Engineer: The target is the UPF0213 protein from Candidatus Pelagibacterales, possibly a single domain of it.

Target sequence: MFRIMKFYVYIIGTTNPKPRTYVGWSNNIDKRISAHNASKGAKYTRGSKWKLLYKEIFESKSDAMKREIVLKKDRKLRTQLRKKLV

Starting nanobody sequence: QVQLVESGGGLVQAGDSLRLSCAASGRTDSPTAMGWFRQALGKEREFVAVINWSGDRTYYTDSVKGRFTISRDNAKNTVYLQMNSLKPEDTAVYYCARDKEPIFSRRSPEEDFAYWGQGTQVTVSS

Modelled complex:
């Protein structure tokens, strides 16, 4: 396969039922957020409408997966992003 | 609207160190990347360094790796460039820049930065 693939670690946010965030990774961020918004993404994201708040771009799946773990623990960044939801 | 003001430039000798500061004001609540660019006389502006909001991802142009360090203090809305082992080739106007979008990638093209400072002159004599 000769196609150059981009991988994303993203943070999405919602205000329903309260301001909250979710961290994930994908090679197709638009499709993945649409899946979350159709309640086909993850258990935590079901039943709400989510918008993209932040992304980081990688050229390897492994790097994106490692970064996802780091961003899940970055409470300062997620708190700052959550403030912008209101 | 974000305003960026650089300081810390000056005239130094080869081998010296300088620390540049860039204070951001205005609507700085978005957690966006900040970076440094430089422009030598008669040349195009070139990328120097970029740092994400959390401060845990940084990238440098090859000619400054190991000598320059970018850092930021989000409580002060300020980004720094520590420049060690300065060379005459580092002579340039140094510009601070801030991204408009909360995105980070290994290379941040100049066109992705929405806000720019006025620049500060660094002159390194041999």
């Amino acid at each position: 396969m000769f196609r150059i693939m981009k991988f994303y670690v993203y943070i999405i946010g919602t205000t329903n039922p309260k301001p909250r965030t979710y961290v994930g990774w994908s090679n197709n961020i638009d499709k993945r957020i649409s899946a979350h918004n159709a309640s086909k993404g993850a258990k935590y994201t079901r039943g709400s409408k989510w918008k993209l708040l932040y992304k980081e771009i990688f050229e390897s799946k492994s790097d994106a997966m490692k970064r996802e773990i780091v961003l899940k623990k970055d409470r300062k960044l997620r708190t700052q992003l959550r403030k912008k939801l209101v | 609207q974000v305003q960026l003001v650089e300081s810390g430039g000056g005239l130094v000798q080869a081998g010296d160190s300088l620390r540049l500061s860039c204070a951001a004001s205005g609507r700085t609540d978005s957690p966006t990347a900040m970076g440094w660019f430089r422009q030598a006389l008669g040349k195009e502006r070139e990328f120097v360094a970029v740092i994400n909001w959390s401060g845990d991802r940084t990238y440098y142009t090859d000619s400054v790796k190991g000598r320059f360090t970018i850092s930021r203090d989000n409580a002060k809305n300020t980004v720094y460039l520590q420049m060690n082992s300065l060379k005459p080739e580092d002579t340039a106007v140094y510009y601070c820049a801030r991204d408009k979008e909360p995105i980070f990638s290994r290379r941040s093209p100049e066109e992705d930065f929405a806000y720019w400072g006025q620049g500060t002159q660094v002159t390194v004599s041999s």

Analyst: All structures and binding outcomes here are computational estimates, and none has been measured.

Engineer: Numbering sequentially along each chain, the first step is I103V in the binder's CDR3. Does it improve recognition of the target?

Analyst: Yes, predicted recognition improves. Isoleucine rests against K55 and I57 on a target strand, and valine keeps those contacts with one carbon fewer. The binder's neighbouring P102 also reaches the target's L53, so the smaller side chain may let the loop settle more comfortably. I103V is carried forward.

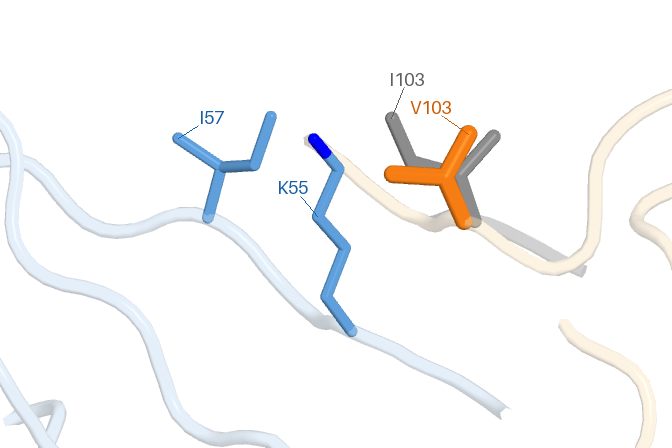
Close-up of I103V beside the target's K55 and I57, with the old side chain gray, the new one orange and target residues blue. Throughout, dashed lines are the polar contacts of just the one model drawn; some don't hold up in repeat predictions, and the text doesn't count them.

Engineer: How would you classify T32A, in CDR1?

Analyst: As affinity-reducing in the prediction, so it is dropped. Neither threonine nor alanine makes lasting contact with the target, and the contacts don't explain the loss. Threonine may help shape the binder's own loop.

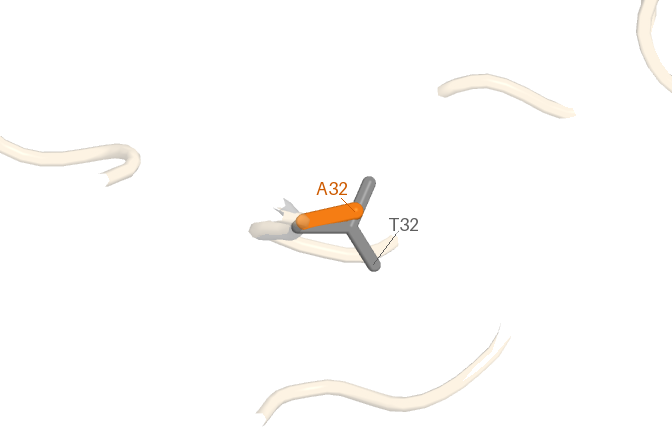
Close-up of T32A, with no target residue near enough to be drawn.

Engineer: Does the P102V variant, in CDR3, hold on more tightly?

Analyst: Seemingly not; its modelled grip loosens. Valine keeps proline's backbone hydrogen bond to the target's K55 and its packing on the target's Y54, but loses L53. The binder's P31 gains contact with the target's Q80, which isn't enough. Proline's ring restricts the backbone and may hold the loop in a useful shape, so proline stays.

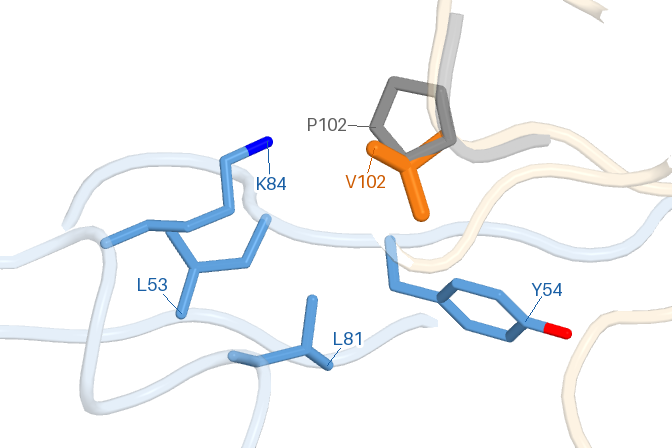
Close-up of P102V with the target's L53, Y54, L81 and K84.

Engineer: Does R57L, in CDR2, make this a better binder?

Analyst: Yes, it is predicted to. Arginine forms a salt bridge with the target's E56 and lies against F58 and R67, which puts its positive charge beside that of R67. Leucine gives up the bridge and the F58 contact but still packs on R67, while the binder's R107 gains contact with the target's E59. Relieving the repulsion plausibly outweighs the lost bridge. R57L joins I103V in the best design so far.

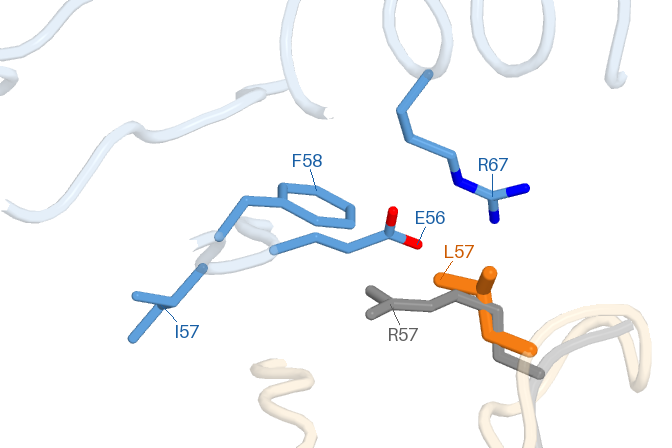
Close-up of R57L with the target's E56, I57, F58 and R67.

Engineer: Does N52I, also in CDR2, improve recognition?

Analyst: No, predicted recognition worsens sharply, and asparagine stays. It only grazes the target's Y54, E56 and R67, yet with isoleucine no reliable bound arrangement emerges, so there are no new contacts to read. A branched, greasy side chain may be poorly suited to this polar spot.

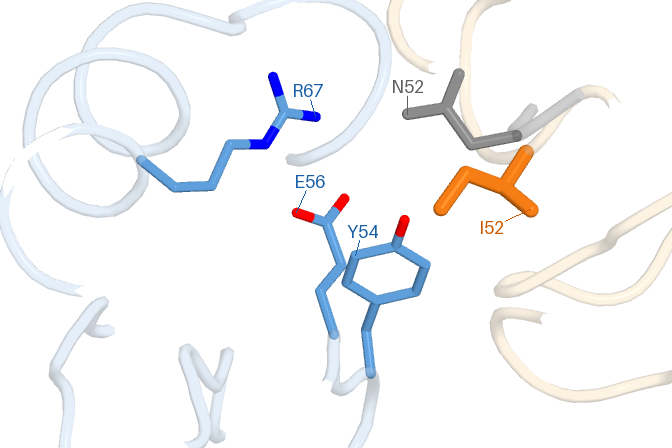
Close-up of N52I, with the variant laid onto the earlier design's pose, near the target's Y54, E56 and R67.

Engineer: Where does S30E, in CDR1, fall?

Analyst: It is neutral for predicted affinity and isn't kept. Serine merely brushes the target's K84, whereas glutamate forms a salt bridge with it. Elsewhere, the binder's R107 loses its packing on the target's E59. That loss may offset the gain, or the bridge may be worth little, as is common for charges exposed to water.

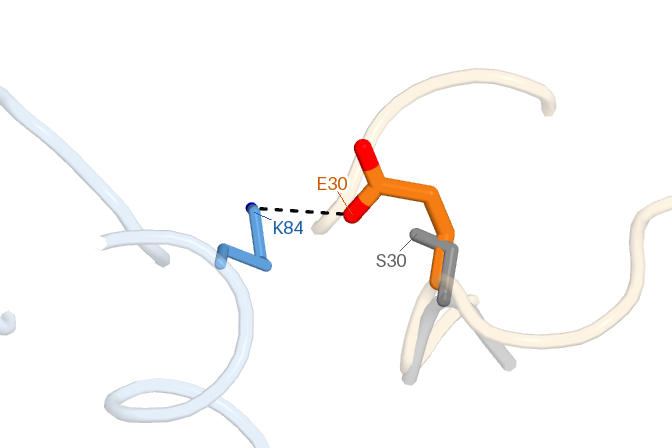
Close-up of S30E with the target's K84.

Engineer: Back in CDR2, does L57V give a tighter hold?

Analyst: Seemingly not; the computed grip loosens greatly, so leucine stays. Valine still touches the target's R67, and the binder's N52 even gains a hydrogen bond to the target's E56. The contacts don't account for the drop, though a shorter side chain that branches near the backbone may fit less well.

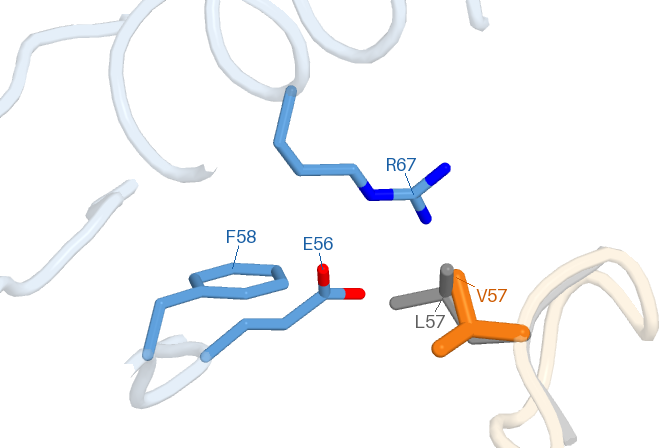
Close-up of L57V with the target's E56, F58 and R67.

Engineer: Does S105P, in CDR3, make a better binder?

Analyst: No, a much worse one by prediction, and it is discarded. Serine sits against the target's I57, while proline hardly reaches it. The binder's R107 also loses both its packing and its salt bridge with the target's E59. Proline probably forces an awkward backbone shape just after F104, whose backbone pairs with the target strand.

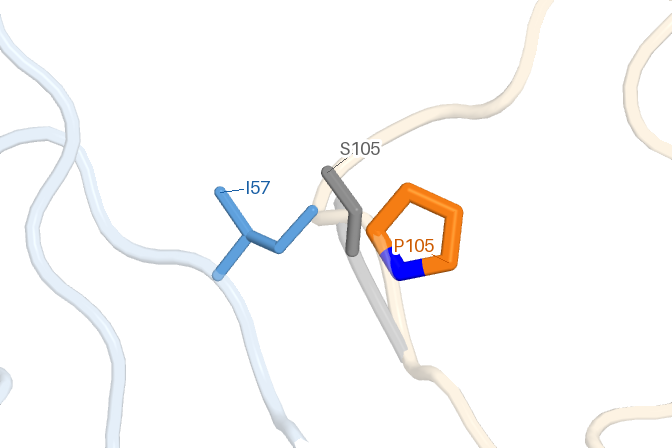
Close-up of S105P with the target's I57.

Engineer: Is recognition improved by S54Y, in CDR2?

Analyst: No, modelled recognition is far worse, so serine stays. Its hydrogen bond to the target's D74 gives way to a ring lying against D74 and L77. The binder's P31 loses the target's L77, its W53 loses K76, and its D29 backbone bond moves from Q80 to K84. The binder's N52 gains hydrogen bonds to the target's Y54 and E56, but the bulky ring appears to push both loops out of their fit against the helix.

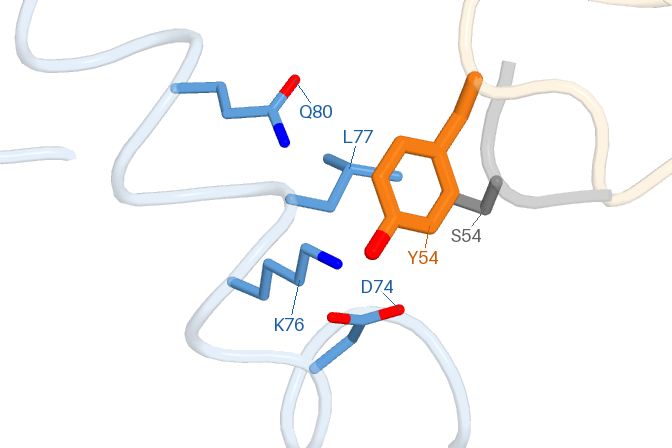
Close-up of S54Y with the target's D74, K76, L77 and Q80.

Engineer: How do you classify S105D, in CDR3?

Analyst: As neutral in the prediction, so it isn't adopted. Aspartate rests on the target's I57 just as serine does, and its charge finds no partner. The position seems to tolerate another small polar residue without benefiting from it.

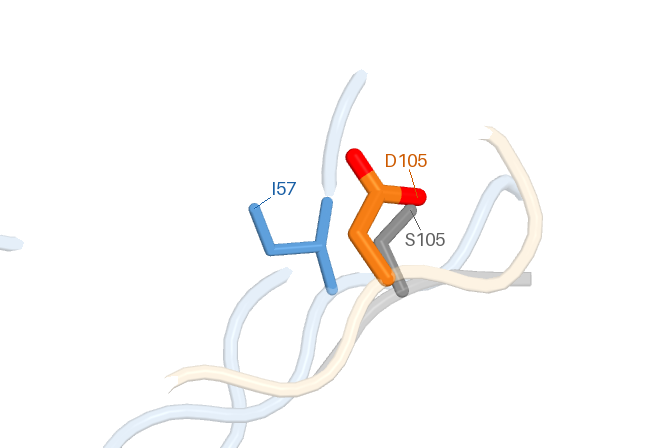
Close-up of S105D with the target's I57.

Engineer: Does V103W, in the same loop, hold the target more tightly?

Analyst: Seemingly not; its predicted grip weakens, and valine stays. Tryptophan keeps the target's K55 but loses I57, and the binder's P102 comes off the target's Y54. A hydrogen bond from the binder's N52 to the target's E56 doesn't compensate. With valine also ahead of isoleucine, this site seems to prefer a compact side chain.

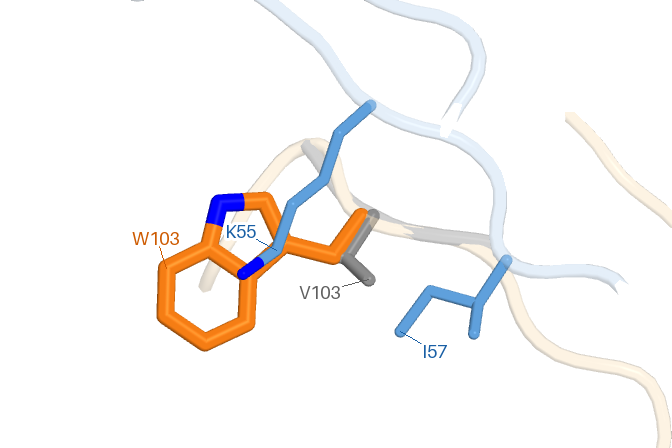
Close-up of V103W with the target's K55 and I57.

Engineer: Does S105Y make this a better binder?

Analyst: Yes, according to the prediction. Serine touches only the target's I57, whereas tyrosine spreads across K6, I57 and E59 and hydrogen-bonds to E59. The binder's N52 also bonds to the target's E56. Tyrosine likely suits this mixed surface because its ring covers nonpolar atoms while offering a polar tip. The best design so far now carries I103V, R57L and S105Y.

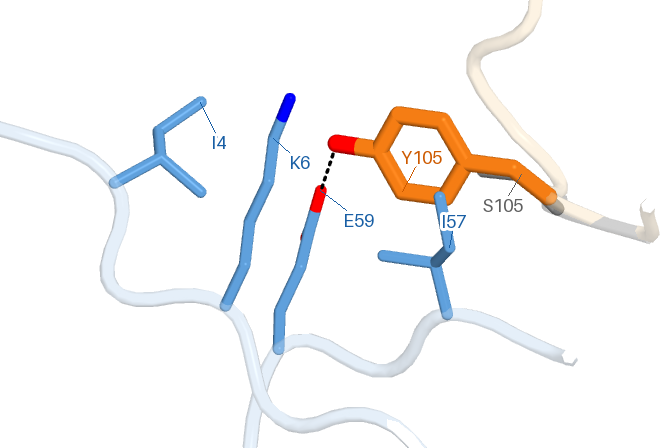
Close-up of S105Y with the target's I4, K6, I57 and E59.

Engineer: Does D56E, in CDR2, improve recognition?

Analyst: No, computed recognition falls steeply, and aspartate stays. Both acids form a salt bridge with the target's R67 and sit near its negatively charged D74. With glutamate, however, the binder's S54 loses its hydrogen bond to D74. The extra carbon probably disturbs the local geometry even though the charge is unchanged.

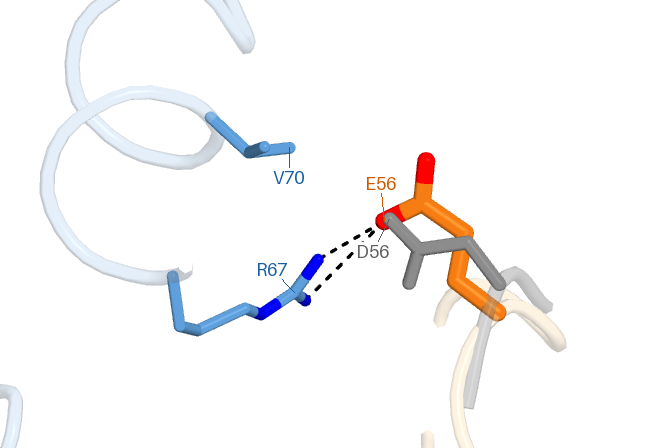
Close-up of D56E with the target's R67 and V70.

Engineer: How would you classify L57R, which restores the original residue?

Analyst: As strongly affinity-reducing in the model, so it is rejected. In this design leucine packs on the target's F58 and R67. Arginine does too, and regains the salt bridge to the target's E56, but again places positive charge beside R67. The binder's R107 also loses its packing and salt bridge with the target's E59. This supports the inference that the arginine costs more than its bridge earns.

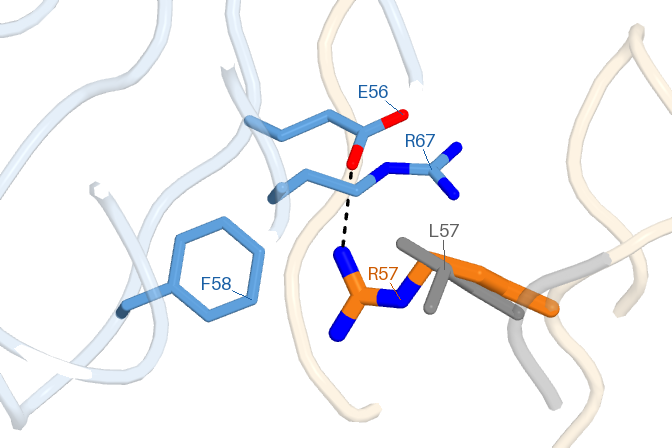
Close-up of L57R with the target's E56, F58 and R67.

Engineer: Does S30L, in CDR1, tighten the hold?

Analyst: Seemingly not; the predicted grip stays similar, and serine remains. Leucine lies against the target's K84, which serine only skims. Since neither a salt bridge nor nonpolar packing helps here, this position probably contributes little.

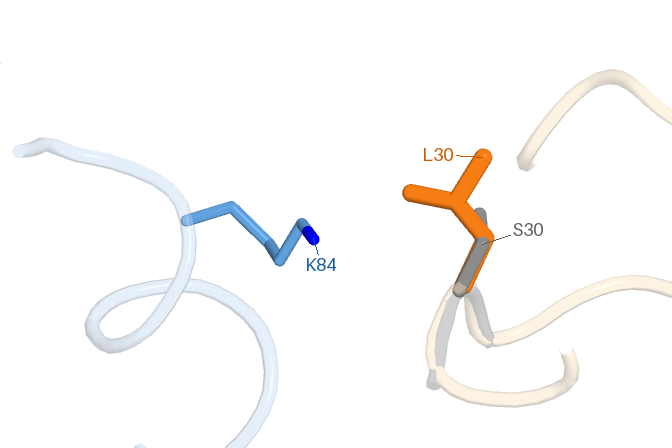
Close-up of S30L with the target's K84.

Engineer: With L57 and Y105 now in the binder, does P102V make it better?

Analyst: No, it is again predicted to be worse, so proline stays. Both residues pack on the target's Y54 and make the backbone bond to K55, and the binder's P31 again picks up the target's Q80. No lost contact explains the result this time, which points toward proline's effect on loop shape.

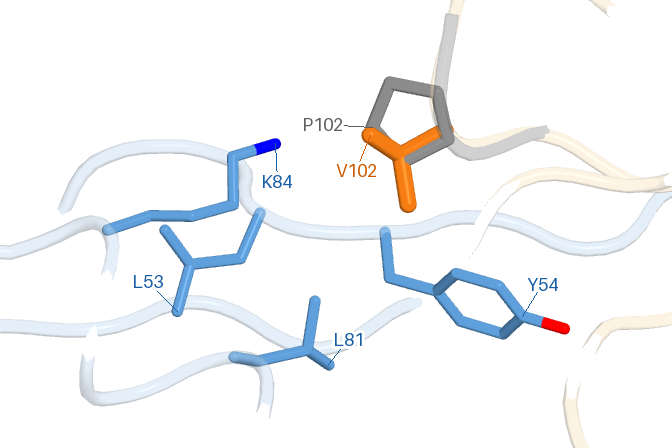
Close-up of P102V with the target's L53, Y54, L81 and K84.

Engineer: Does L57A, in CDR2, improve recognition?

Analyst: No, predicted recognition worsens, and leucine stays. Alanine is too short to keep leucine's packing on the target's F58 and R67, and a new contact between the binder's R107 and the target's I4 doesn't make up for it. Removing the positive charge is apparently only part of leucine's advantage, with its shape mattering too.

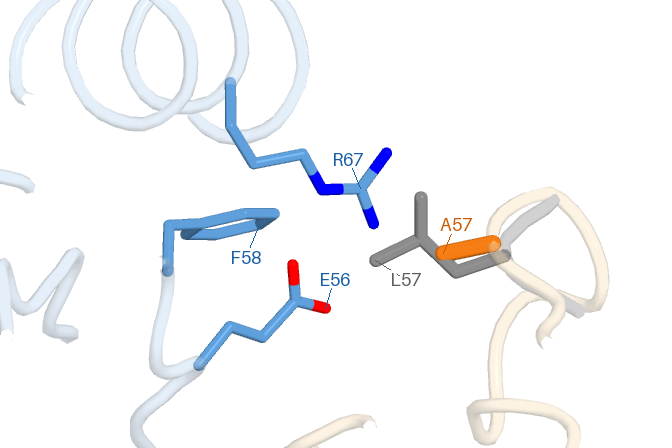
Close-up of L57A with the target's E56, F58 and R67.

Engineer: Which design comes out best overall?

Analyst: The one with I103V, R57L and S105Y. Its predicted binding is far better than the starting design's, and its interface is modelled with confidence.

Final sequence: QVQLVESGGGLVQAGDSLRLSCAASGRTDSPTAMGWFRQALGKEREFVAVINWSGDLTYYTDSVKGRFTISRDNAKNTVYLQMNSLKPEDTAVYYCARDKEPVFYRRSPEEDFAYWGQGTQVTVSS

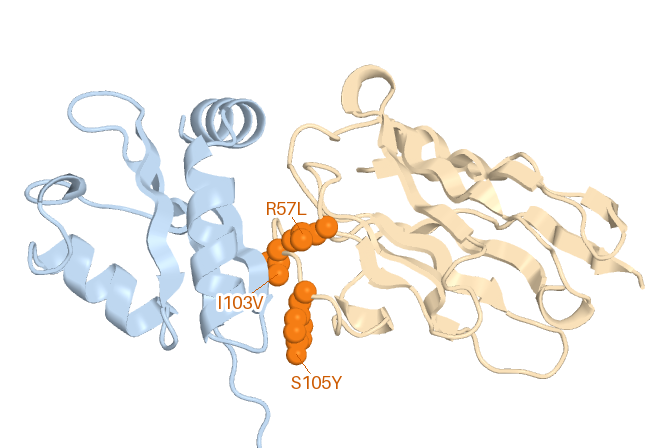
The whole final complex, with the target pale blue, the binder pale orange and the side chains that differ from the start as orange spheres.

Engineer: What does this target want from a binder?

Analyst: The predictions favor a CDR3 that lies along the target's strand, with the backbone of P102 and F104 hydrogen-bonded to the target's K55 and I57. They prefer proline at binder position 102, compact valine at 103, and tyrosine at 105 to cover the target's K6, I57 and E59. The binder's R107 adds a salt bridge to E59.

In CDR2 they favor uncharged leucine at 57 against the target's F58 and R67, short aspartate at 56 paired with R67, serine at 54 bonded to D74, and asparagine at 52 bonded to the target's E56. The binder's D29, P31 and W53 engage the target helix spanning K76 to K84, though no step varies them. Threonine is preferred to alanine at binder position 32, while position 30 appears indifferent.

The predictions argue against arginine or a shortened side chain at binder position 57, bulky rings at 54 or 103, isoleucine at 52, a longer acid at 56 and proline at 105. On this surface, a good fit seems to count for more than an extra salt bridge.